# Mutating a minibinder against S-adenosylmethionine decarboxylase

The target is bacterial S-adenosylmethionine decarboxylase.

Target sequence: MNSIQTQLDPKASMNQTAPWGQSVAIDCYRCDIARITDADQIKDFTAQLIELIDMKAFGPCHVVHFGEEPRVEGFSMFQLIETSCISAHFANQTAAAYIDIFSCKAFDAATAADFCQTFFKAEAVNVQALTRR

Starting binder sequence: KSPEELFIALLDGGFLMGLSRGEVEPEDFREKYEILREFKERVEESYREGKISDEKYEEYRAFAEAFKQKMLLFLEREGPEPYLSEEDYEELAQ

Backbone model:
């Protein structure tokens, strides 16, 4: 949580307004190439992430190959959830994962980021969170 | 626009949050409805022309159906006006 600027205190007073929504960008660097190039692993990751942050899937998980240029080429993942969506792009050349979580239901960004890092065996992670009002 | 470009345009987290909260402007809703229509048309056209695989075709169709259902849930709650005309609502519900 040290680098996340939008965490709300769970004991916030009755006078504080709950946020409209939250978005979190989780960038994973030097991931395990075998995991980011396996569509079934990416679908499994997504299902586990949804359960971890207490969201509900809306429809299937979509994994589709995107990108024509080597720098951006790889799988993309798109998952509707009841409270918005989760998406990701996996860049094969750099072994990077760019994961976005959008929800109008609060979730713990650090918990999500730790899971992303662990699942993809990333050497480093960058997390940016934004609270929508 | 390609199916990929239209697919990406539909995956708008802010819009999807708004649908879930019941807080969407009619013009934004109509814009996504038009993108969804165009997406479905481009997917069928691209598949017919052999430009996308069977697998990608089924993924895009499944996504379009899920996206449609989210829009319909919003309209069931809020009513179709002023978001869509009665004709467009009937088309969406097909």
């Amino acid at each position: 949580m040290n680098s996340i600027q939008t965490q709300l205190d769970p004991k916030a007073s009755m006078n504080q307004t709950a946020p409209w929504g939250q978005s979190v960008a989780i960038d994973c660097y030097r991931c395990d190439i075998a995991r980011i190039t396996d569509a079934d692993q990416i679908k499994d990751f997504t299902a586990q992430l949804i359960e971890l942050i207490d969201m509900k899937a809306f429809g299937p998980c979509h994994v589709v190959h995107f990108g024509e240029e080597p720098r951006v080429e790889g799988f993309s993942m798109f998952q509707l959830i009841e409270t918005s969506c989760i998406s990701a792009h996996f860049a094969n050349q750099t072994a990077a994962a760019y994961i976005d979580i959008f929800s109008c239901k609060a979730f713990d960004a650090a918990t999500a980021a730790d899971f992303c890092q662990t699942f993809f065996k990333a050497e480093a992670v960058n997390v940016q969170a934004l609270t929508r009002r | 626009k390609s199916p990929e470009e239209l697919f990406i345009a539909l995956l708008d987290g802010g819009f999807l949050m708004g649908l879930s909260r019941g807080e969407v402007e009619p013009e934004d809703f109509r814009e996504k409805y038009e993108i969804l229509r165009e997406f479905k048309e481009r997917v069928e056209e691209s598949y017919r022309e052999g430009k996308i695989s069977d697998e990608k075709y089924e993924e895009y169709r499944a996504f379009a159906e899920a996206f449609k259902q989210k829009m319909l849930l919003f309209l069931e709650r809020e009513g179709p006006e002023p978001y869509l005309s009665e004709e467009d609502y009937e088309e969406l519900a097909q």

Every structure and every shift in binding described here comes from prediction, not experiment.

## Round 1: Leu16Ala

What happens if we make Leu16Ala in the binder's second helix? The mutation is expected to reduce affinity sharply. Leucine rests against the target's Leu80, Ser84 and Cys85, while alanine reaches only Ser84. The binder's Met17 gains a backbone hydrogen bond, apparently too little to repay the lost hydrophobic packing.

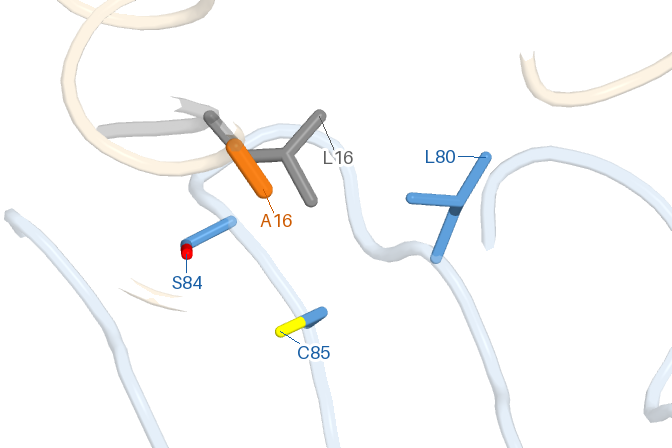
Leu16Ala, with the old side chain in gray, the new in orange, and target Leu80, Ser84 and Cys85 in blue. Throughout, dashed lines are the polar contacts of just the one model drawn; some don't hold up in repeat predictions, and the text doesn't count them.

## Round 2: Leu16Val

And Leu16Val, which removes less? It is predicted to be harmful, though less severely. Valine keeps leucine's partners, but binder Phe7 loses target Phe78, and binder Phe63 loses target Leu80. Perhaps the shorter, beta-branched side chain alters how the neighboring helices settle.

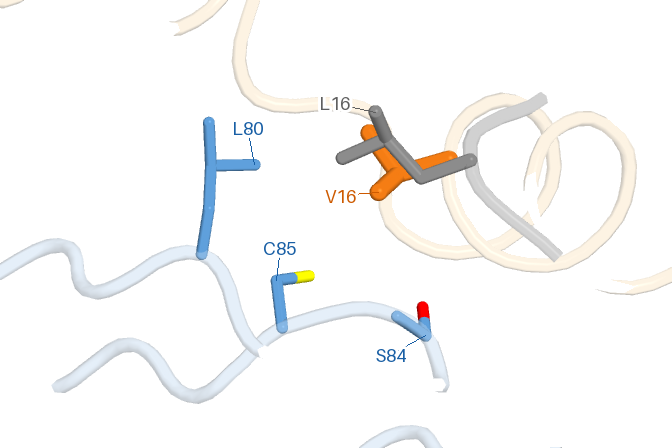
Leu16Val beside target Leu80, Ser84 and Cys85.

## Round 3: Tyr60Val/Lys70Gln

How does Tyr60Val/Lys70Gln fare in the fourth helix? The pair is expected to reduce affinity greatly. Tyr60 grazed target Val64 and Phe66, while Lys70 lay against target Phe58 and hydrogen-bonded to the backbone of Ile81 and Glu82. The variant cannot be placed reliably, and neither mutation can be singled out.

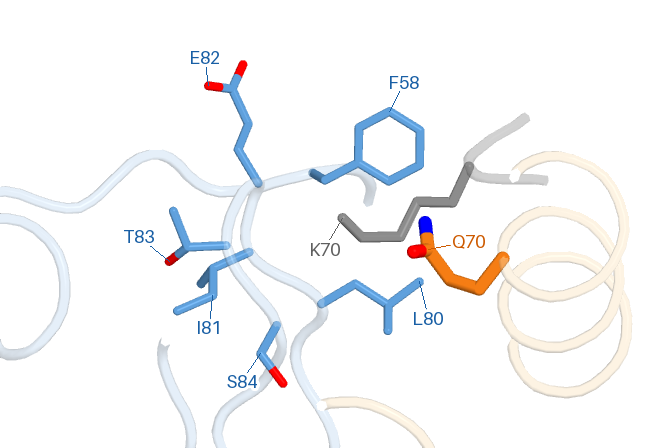
Lys70Gln with target Phe58, Leu80, Ile81 and Glu82.

## Round 4: Met17Leu

What about Met17Leu, one hydrophobic residue for another in the second helix? This is predicted to be very harmful. Leucine retains target Ser84, Phe102, Ser103 and Cys104 but loses Trp20 and Gly21. Although new backbone hydrogen bonds appear, spanning this patch probably takes methionine's longer, more flexible chain.

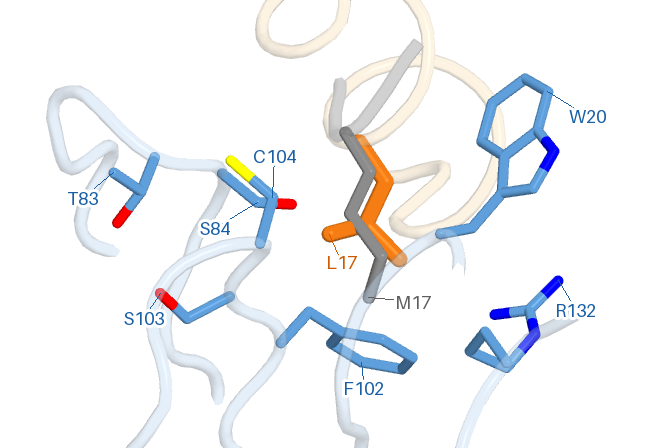
Met17Leu among target Trp20, Ser84, Phe102, Ser103 and Cys104.

## Round 5: Gly18Ala

Does Gly18Ala, one position along, matter? Affinity is expected to stay about level. The added methyl group turns a glancing contact with target Trp20 into packing, while binder Glu23 stops leaning on that ring. The effects may cancel, and the starting design remains the running best.

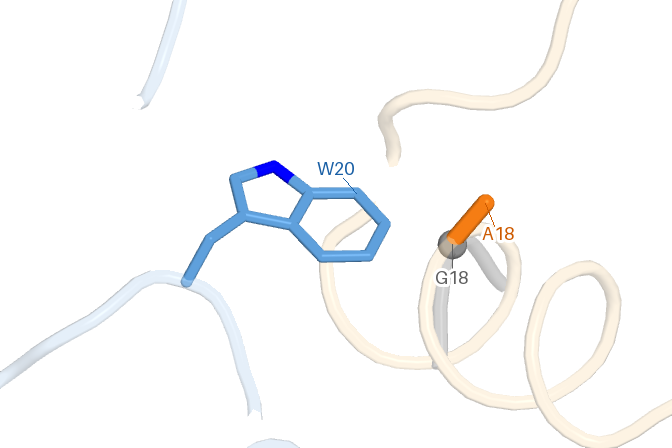
Gly18Ala next to target Trp20.

## Round 6: Gly13Ala/Phe63Ile

What would you expect from Gly13Ala/Phe63Ile, in the second and fourth helices? Together they are predicted to be strongly harmful. Alanine keeps glycine's backbone hydrogen bond to target Ser84 and adds contact with Phe102. Isoleucine gives up phenylalanine's packing against target His62 and Leu80, merely brushing Pro60. Crowding at position 13 or the missing ring at 63 could be responsible.

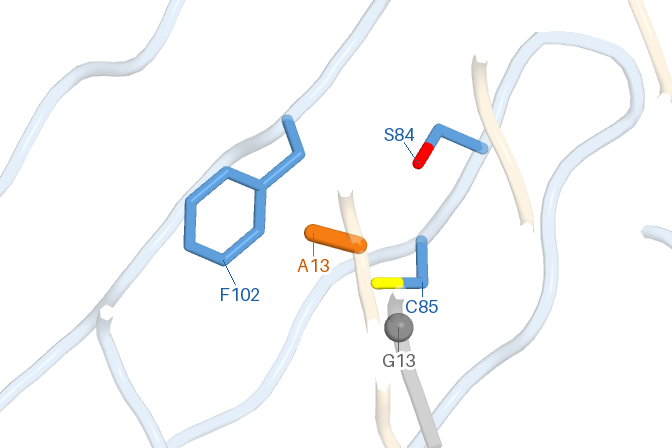
Gly13Ala near target Ser84, Cys85 and Phe102.

## Round 7: Leu11Val/Ala66Ser

Where does Leu11Val/Ala66Ser take us? This pair is expected to enhance affinity. In the loop after the first helix, valine touches target Phe78 as leucine did. In the fourth helix, serine trades alanine's contact with target Phe58 for a hydrogen bond to His62. That polar pairing may explain the gain, but the mutations arrive together, and both enter the running best.

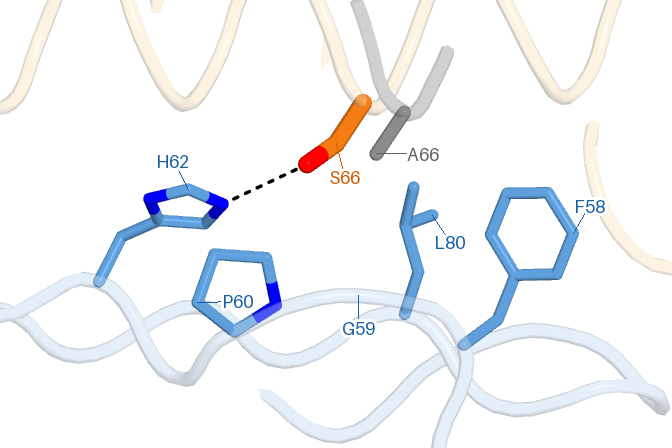
Ala66Ser with target Phe58, Pro60 and His62.

## Round 8: Gly14Leu

What does Gly14Leu do in the second helix? A large reduction in affinity is predicted. Glycine sat at the fringe of target Trp20, Phe102 and Arg132, whereas leucine meets Val72 and His89, with the binder docked differently. The original arrangement probably has no room for the added bulk.

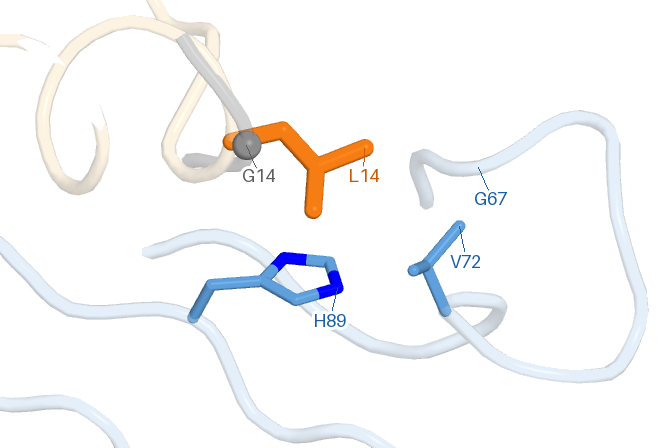
Gly14Leu, with the old binder laid onto the new pose, near target Gly67, Val72 and His89.

## Round 9: Val11Leu/Arg37Lys

Suppose we restore the loop's leucine and alter the third helix, with Val11Leu/Arg37Lys? The combination is predicted to be harmless but no better, so the running best stands. Either residue at 11 touches target Phe78, and neither at 37 steadily contacts the target. This suggests, without isolating it, that Ser66 supplied the predicted gain in round 7.

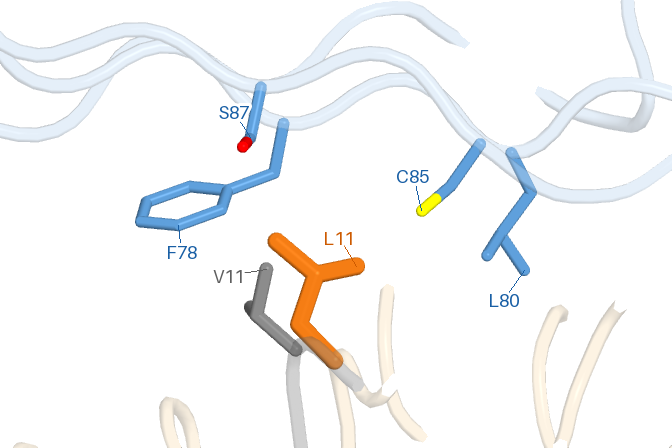
Val11Leu beside target Phe78, Leu80, Cys85 and Ser87.

## Round 10: Phe67Tyr

What difference does one hydroxyl make, in Phe67Tyr? It is predicted to be helpful, and joins the running best. Phenylalanine, in the fourth helix, only skimmed target Leu80, while tyrosine settles against Phe78. No hydrogen bond to the target appears, so better aromatic packing is the likelier reason.

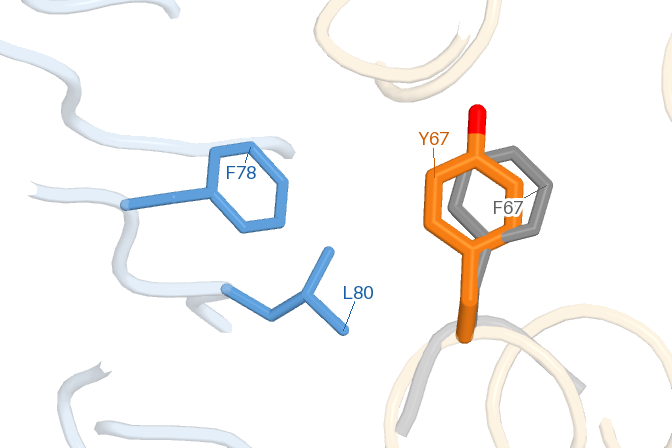
Phe67Tyr with target Phe78 and Leu80.

## Round 11: Arg21Met/Lys56Arg

How about Arg21Met/Lys56Arg, in the second and fourth helices? These mutations are expected to reduce affinity steeply. Arg21 hydrogen-bonded to the backbone of target Trp20 and lay against Trp20 and Cys104. Lys56 touched target Val64 and bonded to the backbone of His65. With no trustworthy model of the new complex, the contacts cannot tell us which change matters.

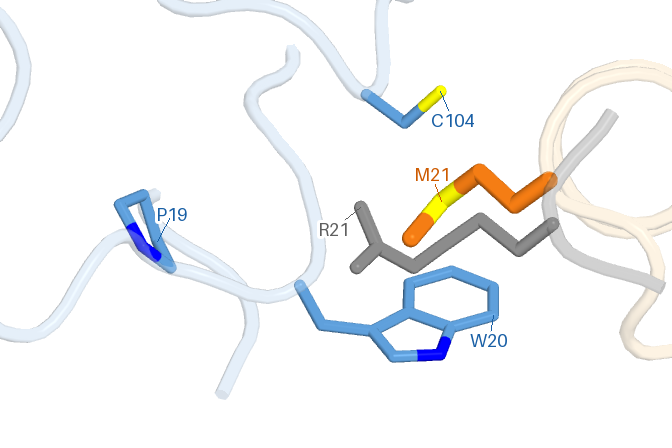
Arg21Met, with the variant laid onto the earlier design's pose, near target Pro19, Trp20 and Cys104.

## Round 12: Ile8Gln/Met17Leu

What follows from Ile8Gln/Met17Leu? The pair is predicted to be very harmful. Ile8, in the first helix, offered target Phe66 a hydrophobic surface that polar glutamine would presumably mimic poorly. The variant's position on the target is uncertain, but round 4 suggests that shortening Met17's reach could suffice to explain the loss.

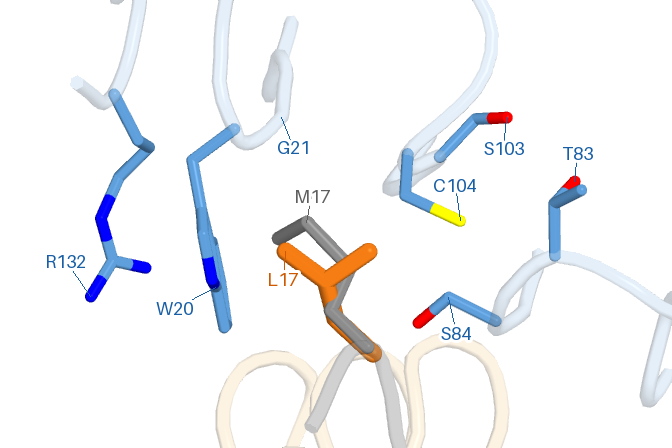
Met17Leu, with the variant laid onto the earlier design's pose, among target Trp20, Gly21, Ser84 and Cys104.

## Round 13: Lys70Phe

What if Lys70Phe swaps a charge for a ring in the fourth helix? It is expected to enhance affinity, and is carried forward. Lysine touched target Phe58 and Leu80 and hydrogen-bonded to the backbone of Ile81 and Glu82. Phenylalanine forfeits those bonds and nestles against Phe58, Leu80 and Glu82. A ring plausibly covers this largely nonpolar patch without the cost of stripping water from a charge.

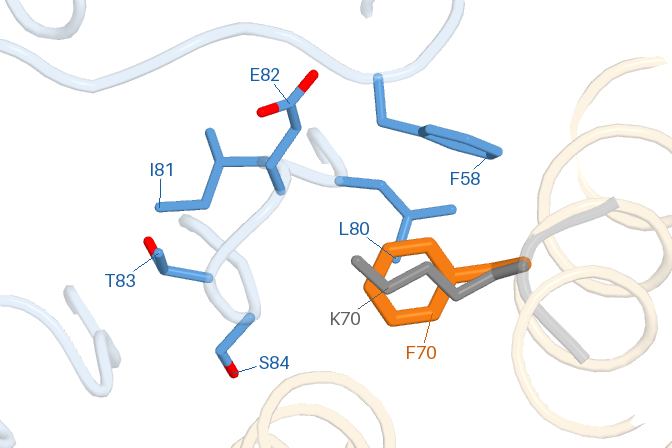
Lys70Phe with target Phe58, Leu80, Ile81 and Glu82.

## Round 14: Tyr60Phe

And removing a hydroxyl from that helix, with Tyr60Phe? The mutation is predicted to be harmless, with no gain, and is not kept. Both rings lie against target Val64 and Phe66, so the hydroxyl seems dispensable. Binder Glu4 loses its hydrogen bond to the backbone of target Gly67 at little apparent cost.

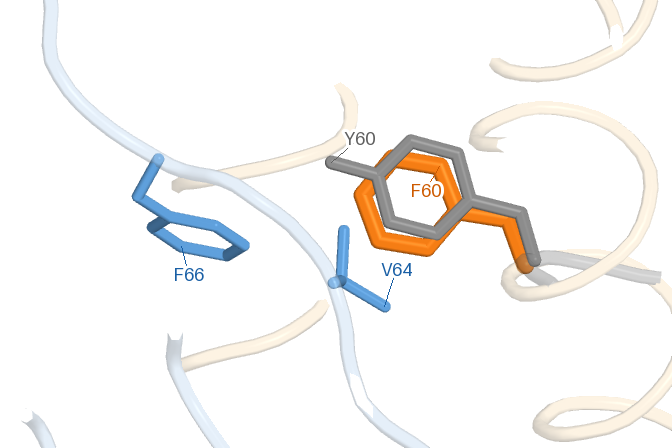
Tyr60Phe beside target Val64 and Phe66.

## Round 15: Arg21Met

How does Arg21Met behave alone? Little change in affinity is expected, and the running best keeps arginine. Methionine preserves the packing against target Trp20 and Cys104, although hydrogen bonds to Trp20 from binder positions 21 and 23 disappear. Suspicion for round 11 thus shifts toward Lys56Arg or the combination, though the binder has since acquired Phe70.

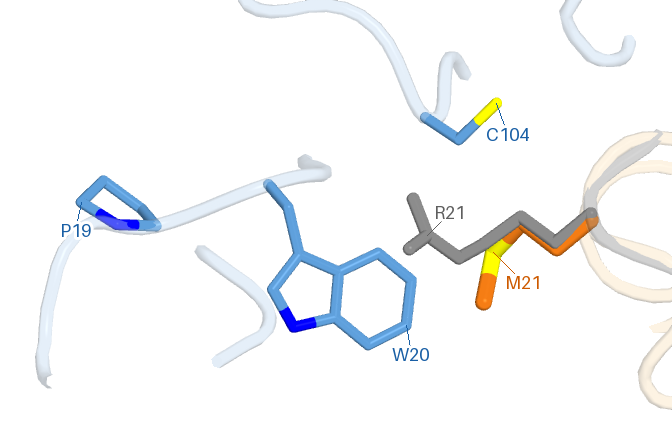
Arg21Met near target Pro19, Trp20 and Cys104.

## Round 16: Ser20His/Glu23Gln

What comes of Ser20His/Glu23Gln, in the second helix and the following loop? The predicted effect is neutral, leaving the running best unchanged. Histidine keeps serine's bond to the backbone of target Glu82 and its contact with Thr83, and adds packing against Glu82 and Cys104. Glutamine engages target Trp20 as glutamate did. Binder Arg21 gains a backbone hydrogen bond while Met17 loses one, so the changes may offset each other.

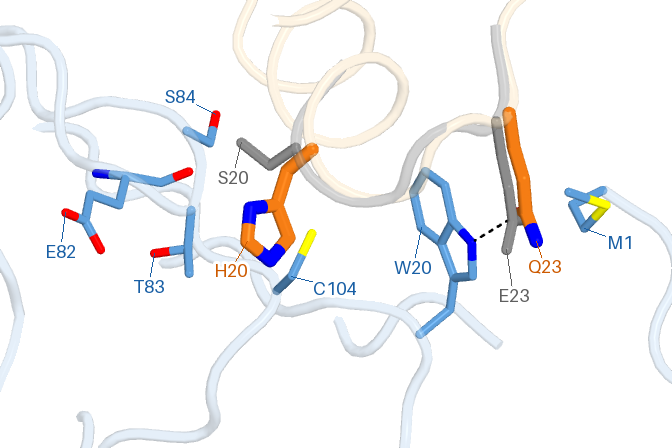
Ser20His/Glu23Gln with target Trp20, Glu82, Thr83 and Cys104.

## What does this target want?

The best design overall carries Leu11Val/Ala66Ser/Phe67Tyr/Lys70Phe, which together are expected to enhance affinity greatly over the start.

Final binder sequence: KSPEELFIALVDGGFLMGLSRGEVEPEDFREKYEILREFKERVEESYREGKISDEKYEEYRAFAESYKQFMLLFLEREGPEPYLSEEDYEELAQ

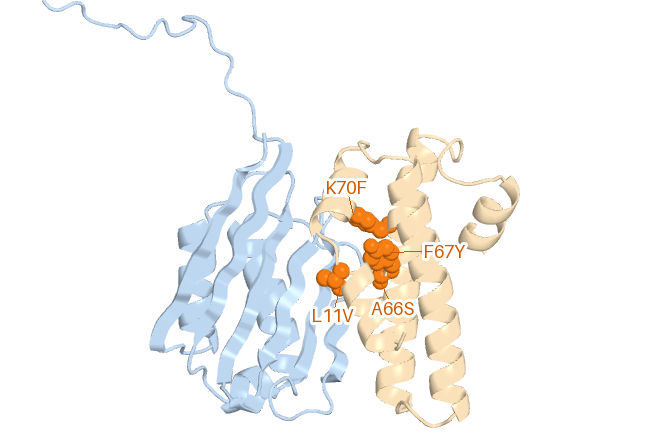
The final complex, with the target in pale blue, the binder in pale orange, and side chains that differ from the start as orange spheres.

The predictions favor hydrophobic coverage of the target's strands. In the binder's second helix, that means leucine at 16 against target Leu80 and Cys85, and methionine at 17 stretching from target Trp20 to Phe102. In the fourth helix, it means tyrosine at 67 against target Phe78, phenylalanine at 70 against Phe58 and Leu80, and probably aromatic rings at 60 and 63. A small hydrogen-bonding residue at 66 appears to suit target His62.

Binder positions 11, 18, 20, 21 and 23 seem more forgiving, and extra hydrogen bonds alone do not assure better predicted binding. The predictions argue against shortening the side chains at 16 or 17 and against bulk at 14. Changes at binder positions 8, 13 and 56 deserve caution, though the evidence there comes only from paired mutations.